# Side-chain replacements in a minibinder against an Eikenella DUF2188 protein

The starting design was a helical minibinder of 67 residues, modelled against a DUF2188 domain-containing protein from Eikenella.

Starting design: RKFWVFLYVRLSLAGFTSDEIEEVFRLFKGNDDPEAVIRELIRKYRGNKEKADVFKRHRKVIVRQLQ

Target: MKTIYLAQAFAFEVKKGKATKKLLNEQPIQYASADQAISRARRMAETKAGAIAIAQQYDEATGEAGDYEVLWQGGTLPQGLVED

All structures and outcomes here were computed, and none was verified by measurement.

The binder's first helix lay across the target's strands. Binder V5, Y8, V9 and L13 covered a mostly nonpolar surface that included target L6, F10, P28, I52, I54, V70 and L81, while binder R10 hydrogen-bonded to target Q56. Helix 2 reached target K22, N25 and L81, and helix 4 followed the target from E64 to Y68. Each step was made from the incumbent, the best design so far, and ranked against it.

## Step 1: F3→H and L13→W

Together, F3→H and L13→W appeared to have no effect on predicted binding. In helix 1, H3 kept the phenylalanine's contact with target Y68 and added a hydrogen bond to it. L13 had rested on target L6 and P28, whereas the larger W13 met L6 and I4. Binder V5, F6 and V9 each lost a contact, perhaps offsetting the gains. The starting design remained the incumbent.

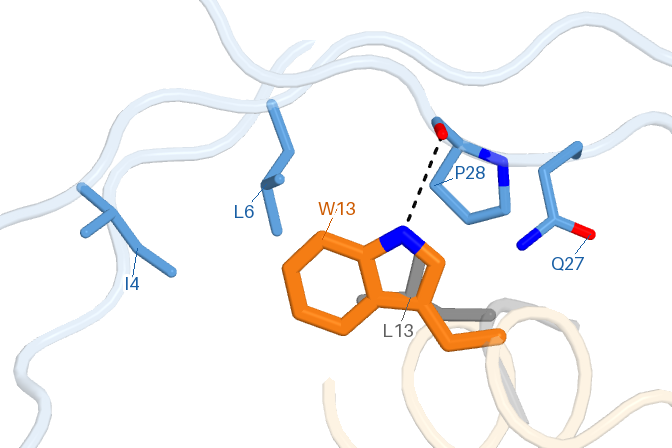
L13→W, with the old side chain in gray, the new one in orange, and target I4, L6, Q27 and P28 in blue. Throughout, dashed lines are the polar contacts of just the one model drawn; the text goes by what most predictions agree on, which may be fewer bonds.

## Step 2: V61→Q

In the model, V61→Q seemed inconsequential for binding and was not kept. Like valine, the glutamine in helix 4 lay against target Y68, and its amide also hydrogen-bonded to the backbone of target G66. Binder F3 and Q65 lost their contacts with that tyrosine, which may have cancelled any benefit.

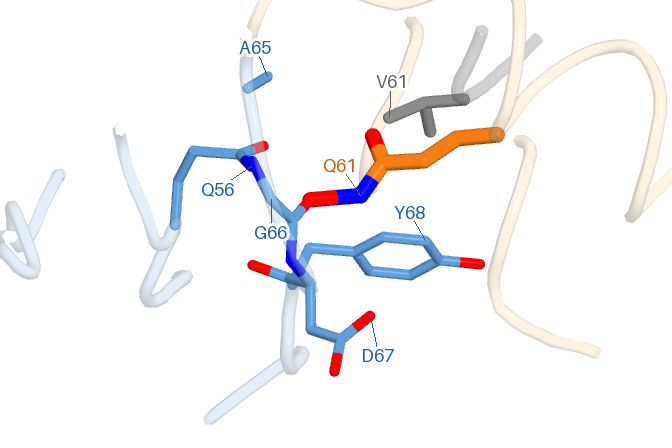
V61→Q beside target Q56, G66 and Y68.

## Step 3: S18→A and Q65→K

With S18→A and Q65→K, predicted engagement remained steady. Position 18 in helix 2 bonded to target N25 through its backbone, which alanine could do as well as serine. In helix 4, K65 still leaned on target Y68 but lacked the glutamine's hydrogen bond, while the backbone of binder F3 gained one to that residue. Neither replacement was retained.

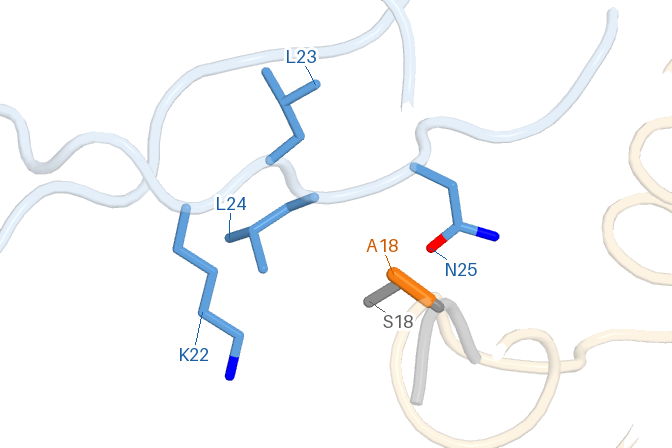
S18→A alongside target K22, L23, L24 and N25.

## Step 4: F6→Q

F6→Q appeared to leave computed binding unchanged and was set aside. The helix 1 phenylalanine had touched target Q56 and Y68. Glutamine kept the latter contact and hydrogen-bonded to the backbone of target G66, while binder R10 settled against target Q56. This partly polar site seemed able to accept either a ring or an amide.

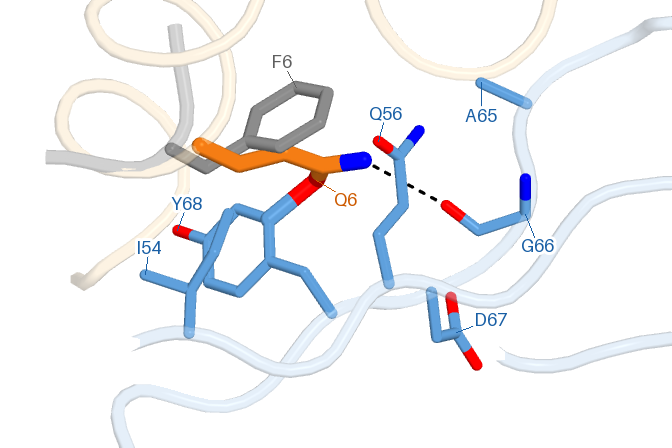
F6→Q among target I54, Q56, G66 and Y68.

## Step 5: K29→Y

Placed in the incumbent, K29→Y seemed neutral for predicted binding. Lysine and tyrosine at this helix 2 position both only grazed target G80, so the ring probably found little surface to bury. The incumbent stood.

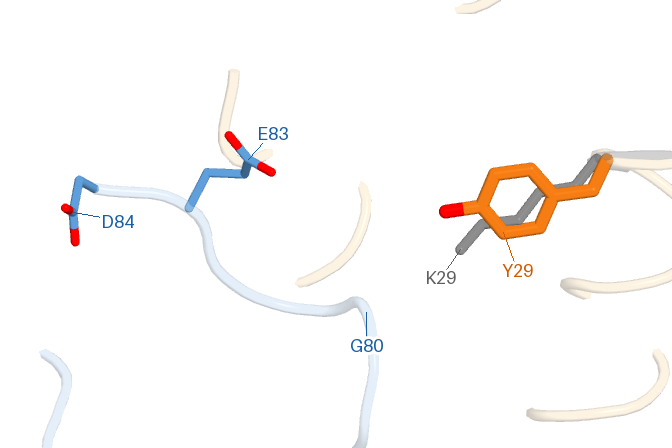
K29→Y with target G80, E83 and D84.

## Step 6: K29→H

The K29→H variant's modelled engagement likely held level. Histidine gave up the lysine's faint touch on target G80 and found no lasting partner, again suggesting that position 29 contributed little in this design. K29 stayed.

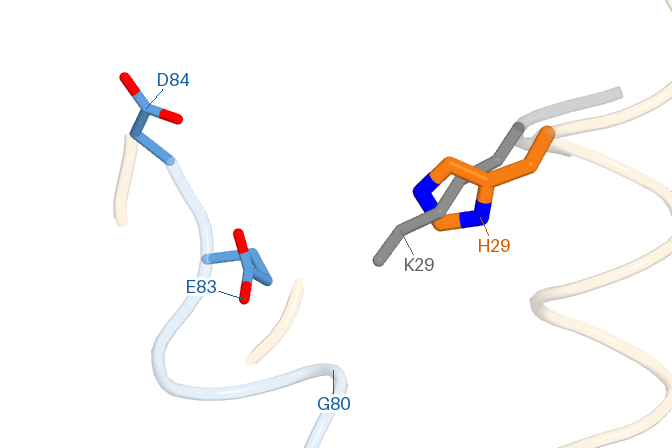
K29→H with target G80, E83 and D84.

## Step 7: K60→E and V61→K

The pair K60→E and V61→K appeared not to alter predicted binding and was dropped. Reversing the charge at position 60 in helix 4 removed both packing and a salt bridge with target E64, while K61 preserved the valine's contact with target Y68. Salt bridges open to water often contribute little net energy, which could explain the tolerance.

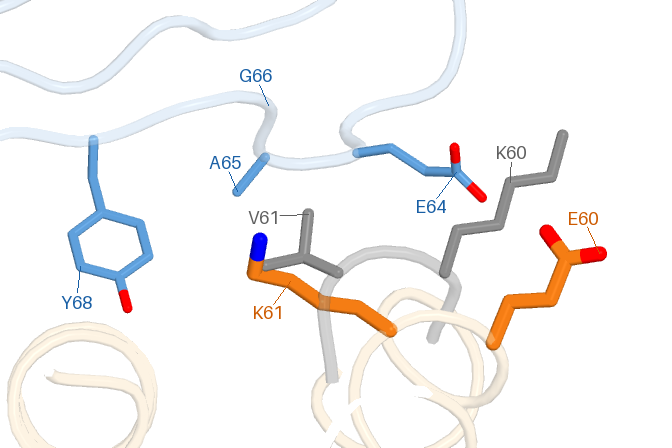
K60→E and V61→K with target E64, A65, G66 and Y68.

## Step 8: V61→K and R64→A

V61→K with R64→A seemed to make no difference to computed binding. This time K61 reached target A65 as well as Y68 and hydrogen-bonded to the backbone of target G66. The short A64 lost the arginine's salt bridge to target D67. These helix 4 changes may have balanced, or each may have mattered little. Neither was carried forward.

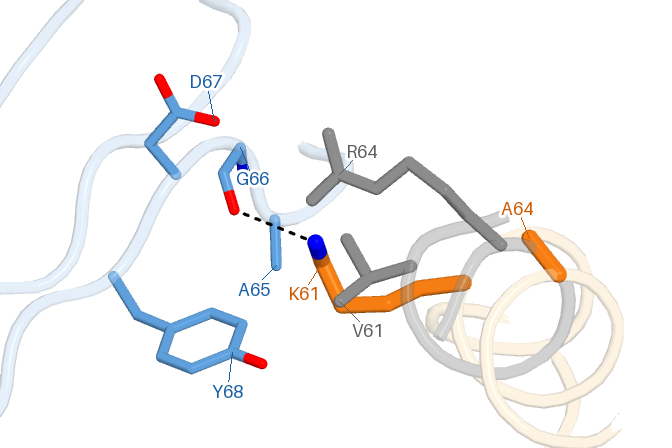
V61→K and R64→A with target A65, G66, D67 and Y68.

## Step 9: I21→L

The I21→L variant's engagement was predicted to stay about the same. Both isomers merely brushed target N25 from helix 2, so moving the branch point changed little locally. Binder F25 lost its contact with target L81 at no evident cost. I21 was retained.

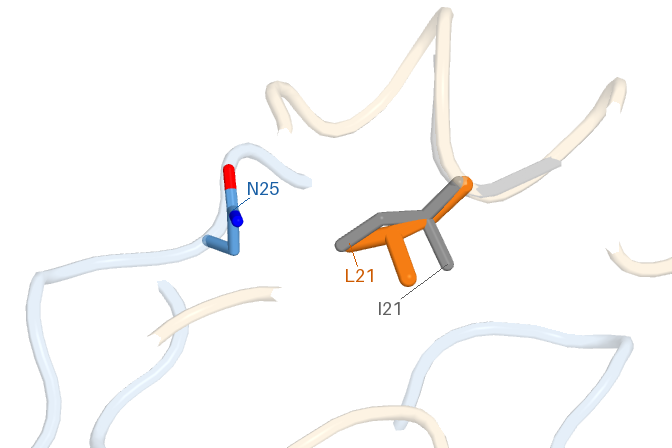
I21→L near target N25.

## Step 10: L13→M and H58→F

L13→M and H58→F together appeared to have no effect on modelled binding and were not adopted. The flexible, nonpolar M13 covered target L6 and P28 as leucine had. In helix 4, F58 stayed on target A65 but could not reproduce the histidine's hydrogen bond to target Q56. New contacts elsewhere, including a salt bridge from binder K29 to target E83, may have compensated.

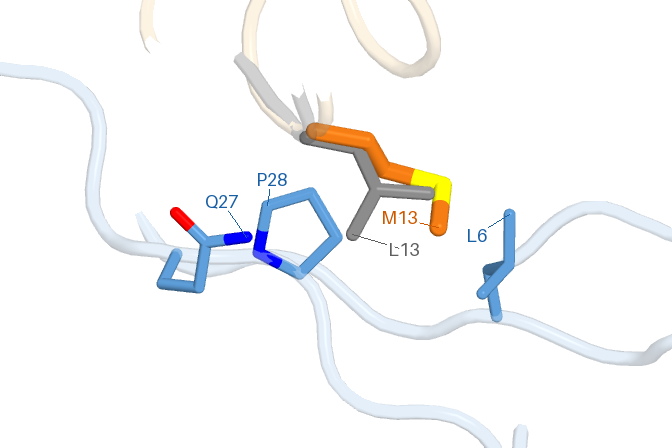
L13→M beside target L6, Q27 and P28.

## Step 11: D19→K

In the incumbent, D19→K seemed inconsequential for predicted binding. A salt bridge from helix 2 to target K22 gave way to neighboring positive charges. That would ordinarily be unfavorable, but flexible lysines and screening by water may have softened the repulsion. D19 stayed.

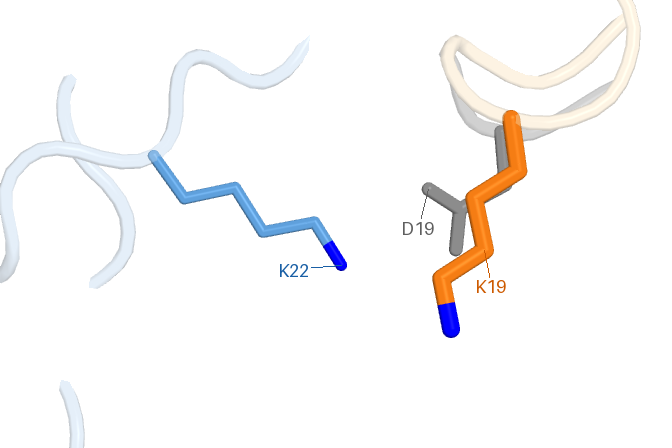
D19→K with target K22.

## Step 12: W4→E

The W4→E variant's computed engagement likely remained steady. Despite its size, the helix 1 tryptophan had only skimmed target G80 and L81, and glutamate skimmed just the latter. The position probably lay too far toward the rim for a charge to disturb the nonpolar contacts. The incumbent was unchanged.

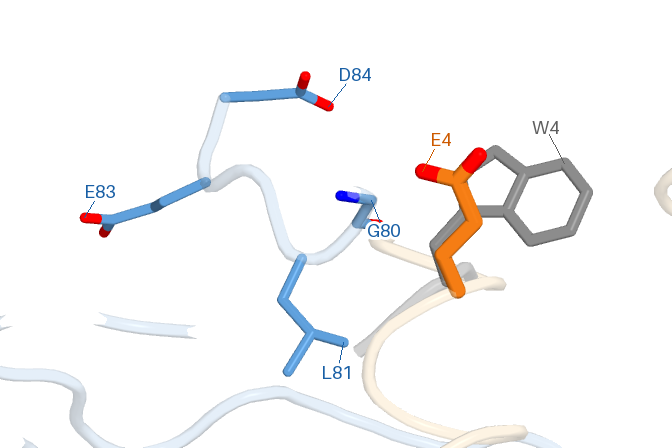
W4→E with target G80, L81, E83 and D84.

## Step 13: F25→Y

F25→Y appeared neither to help nor to harm predicted binding, and it was not kept. Phenylalanine had rested on target L81 from helix 2, whereas the more polar tyrosine made only glancing contact with target G80. As in step 9, the contact between binder position 25 and target L81 seemed dispensable, although helix 1 contacts also shifted here.

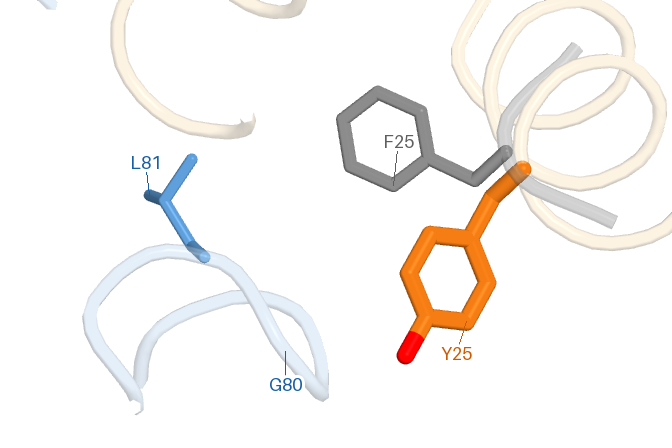
F25→Y near target G80 and L81.

## Step 14: K2→A and Q65→D

The combination of K2→A and Q65→D seemed favorable to predicted binding, and this variant became the incumbent. In helix 1, K2 had lain against target V70, while the small A2 met target Y68. In helix 4, D65 kept the glutamine's hydrogen bond to that tyrosine but not its packing. Binder F6 gained contact with target A65, and binder Y8 with target Q8. Binder V9 left target I52, and binder K60 lost its salt bridge.

Shorter side chains may have let the binder settle differently around target Y68, whose hydroxyl suits a carboxylate partner. Neither replacement was tested alone, so the gain could be assigned only to the pair.

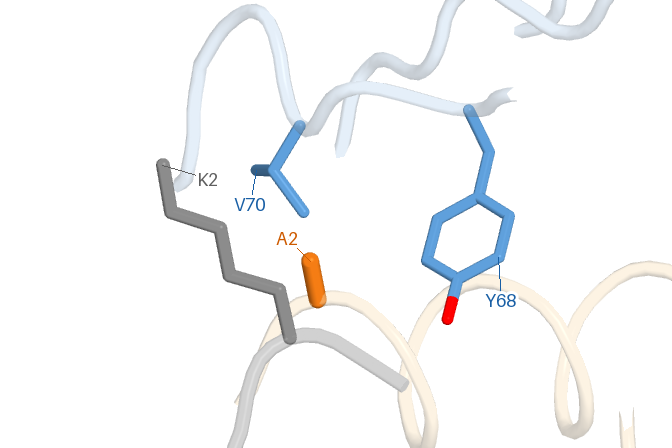
K2→A beside target Y68 and V70.

## Step 15: R10→K and R64→H

With R10→K and R64→H, predicted engagement faded. In the incumbent, R10 both lay against target Q56 and hydrogen-bonded to it, whereas K10 only grazed target I4, L6 and Q56. R64 was by then just loosely in touch with target G66, D67 and Y68, and H64 made no persistent contact. Losing the hold on target Q56 was a plausible cause, though the two effects could not be separated. Both replacements were discarded.

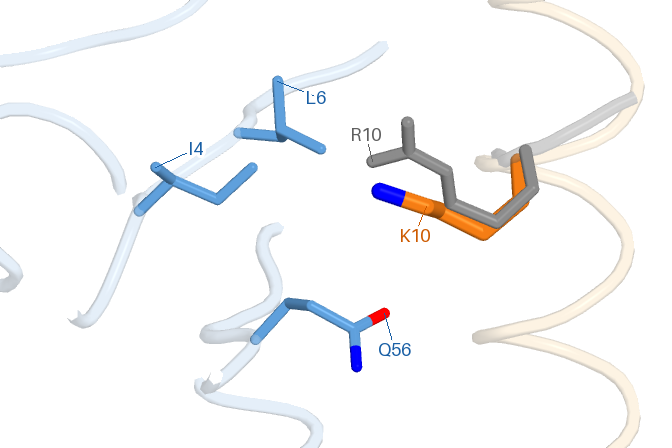
R10→K with target I4, L6 and Q56.

## Step 16: R1→S

R1→S appeared to improve predicted binding greatly, and it joined A2 and D65 in the incumbent. The N-terminal arginine had made only marginal contact with target Q73, L81 and E83. With serine there, the binder's backbone hydrogen-bonded to the backbone of target L81. Because the bond did not involve the serine hydroxyl, the benefit probably came from removing bulk and letting the main chains approach.

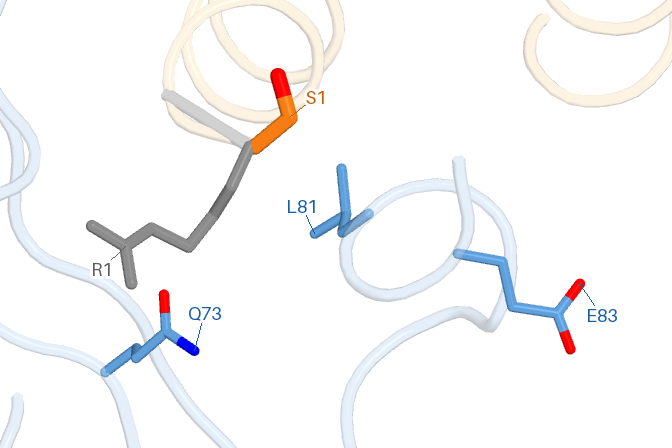
R1→S with target Q73, L81 and E83.

## Step 17: R10→Q

Placed in the incumbent, R10→Q seemed favorable to modelled binding and was carried forward. Glutamine preserved both the packing and the hydrogen bond with target Q56, using a shorter, neutral side chain that can donate and accept. Binder V9 regained target I52, and binder R57 met target E64 and formed a main-chain hydrogen bond with target A65. Binder A2, F6 and V61 each gave up a contact. The compact amide may have allowed a better fit nearby while keeping the bond that lysine had lacked.

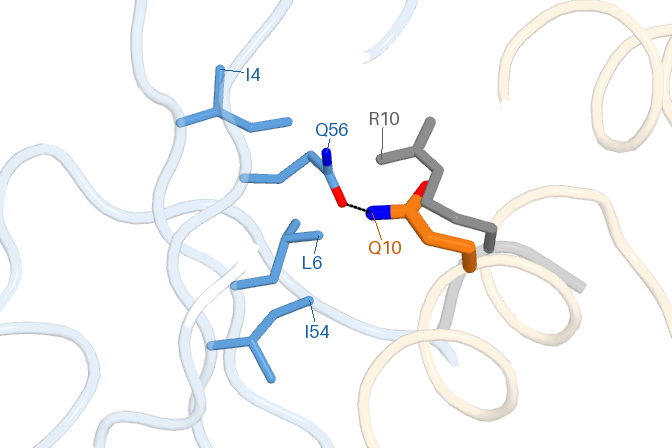
R10→Q among target I4, L6, I54 and Q56.

## The final design

The best design overall carried R1→S, K2→A, R10→Q and Q65→D. It ranked far above the start in predicted binding, and its interface was modelled with confidence.

Final design: SAFWVFLYVQLSLAGFTSDEIEEVFRLFKGNDDPEAVIRELIRKYRGNKEKADVFKRHRKVIVRDLQ

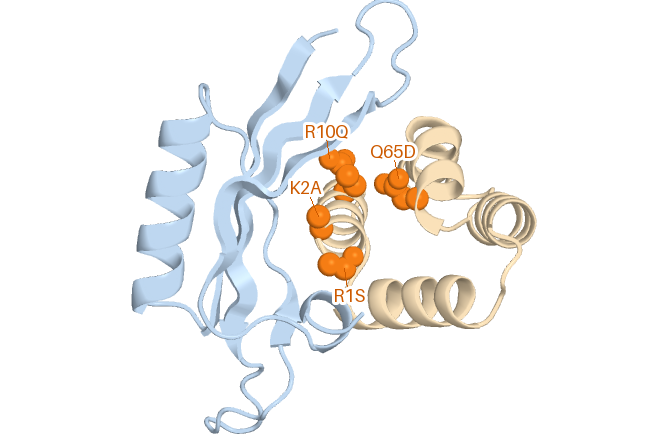
The whole final complex, with the target in pale blue, the binder in pale orange, and side chains that differ from the start as orange spheres.

## What this target wants from a binder

The predictions favored a helix laid across the target's strands. Binder V5, V9 and L13 supplied aliphatic surface for target L6, P28, I52, I54, V70 and L81. Binder Y8 set a ring against target F10, N25, P78 and L81, and the small, polar S12 bonded to target Q8 and N25. Positions 5, 8, 9 and 12 were never varied, so their importance was inferred from contacts alone. Position 13 accepted larger nonpolar residues in paired replacements.

Around this core, the predictions favored a small residue at binder position 1, allowing a backbone bond to target L81, and glutamine at position 10, facing target Q56. They also favored A2 and D65 as a pair, with D65 joining binder F3, F6 and V61 around target Y68.

The models argued against arginine at the N-terminus and against K10 combined with H64, which lost the bond to target Q56. Changes at rim positions 4, 21 and 29 brought no predicted gain, and the salt bridges from binder positions 19, 60 and 64 each seemed expendable. An added hydrogen bond often left predicted binding unchanged when other contacts were lost, so a replacement was best judged across the whole interface.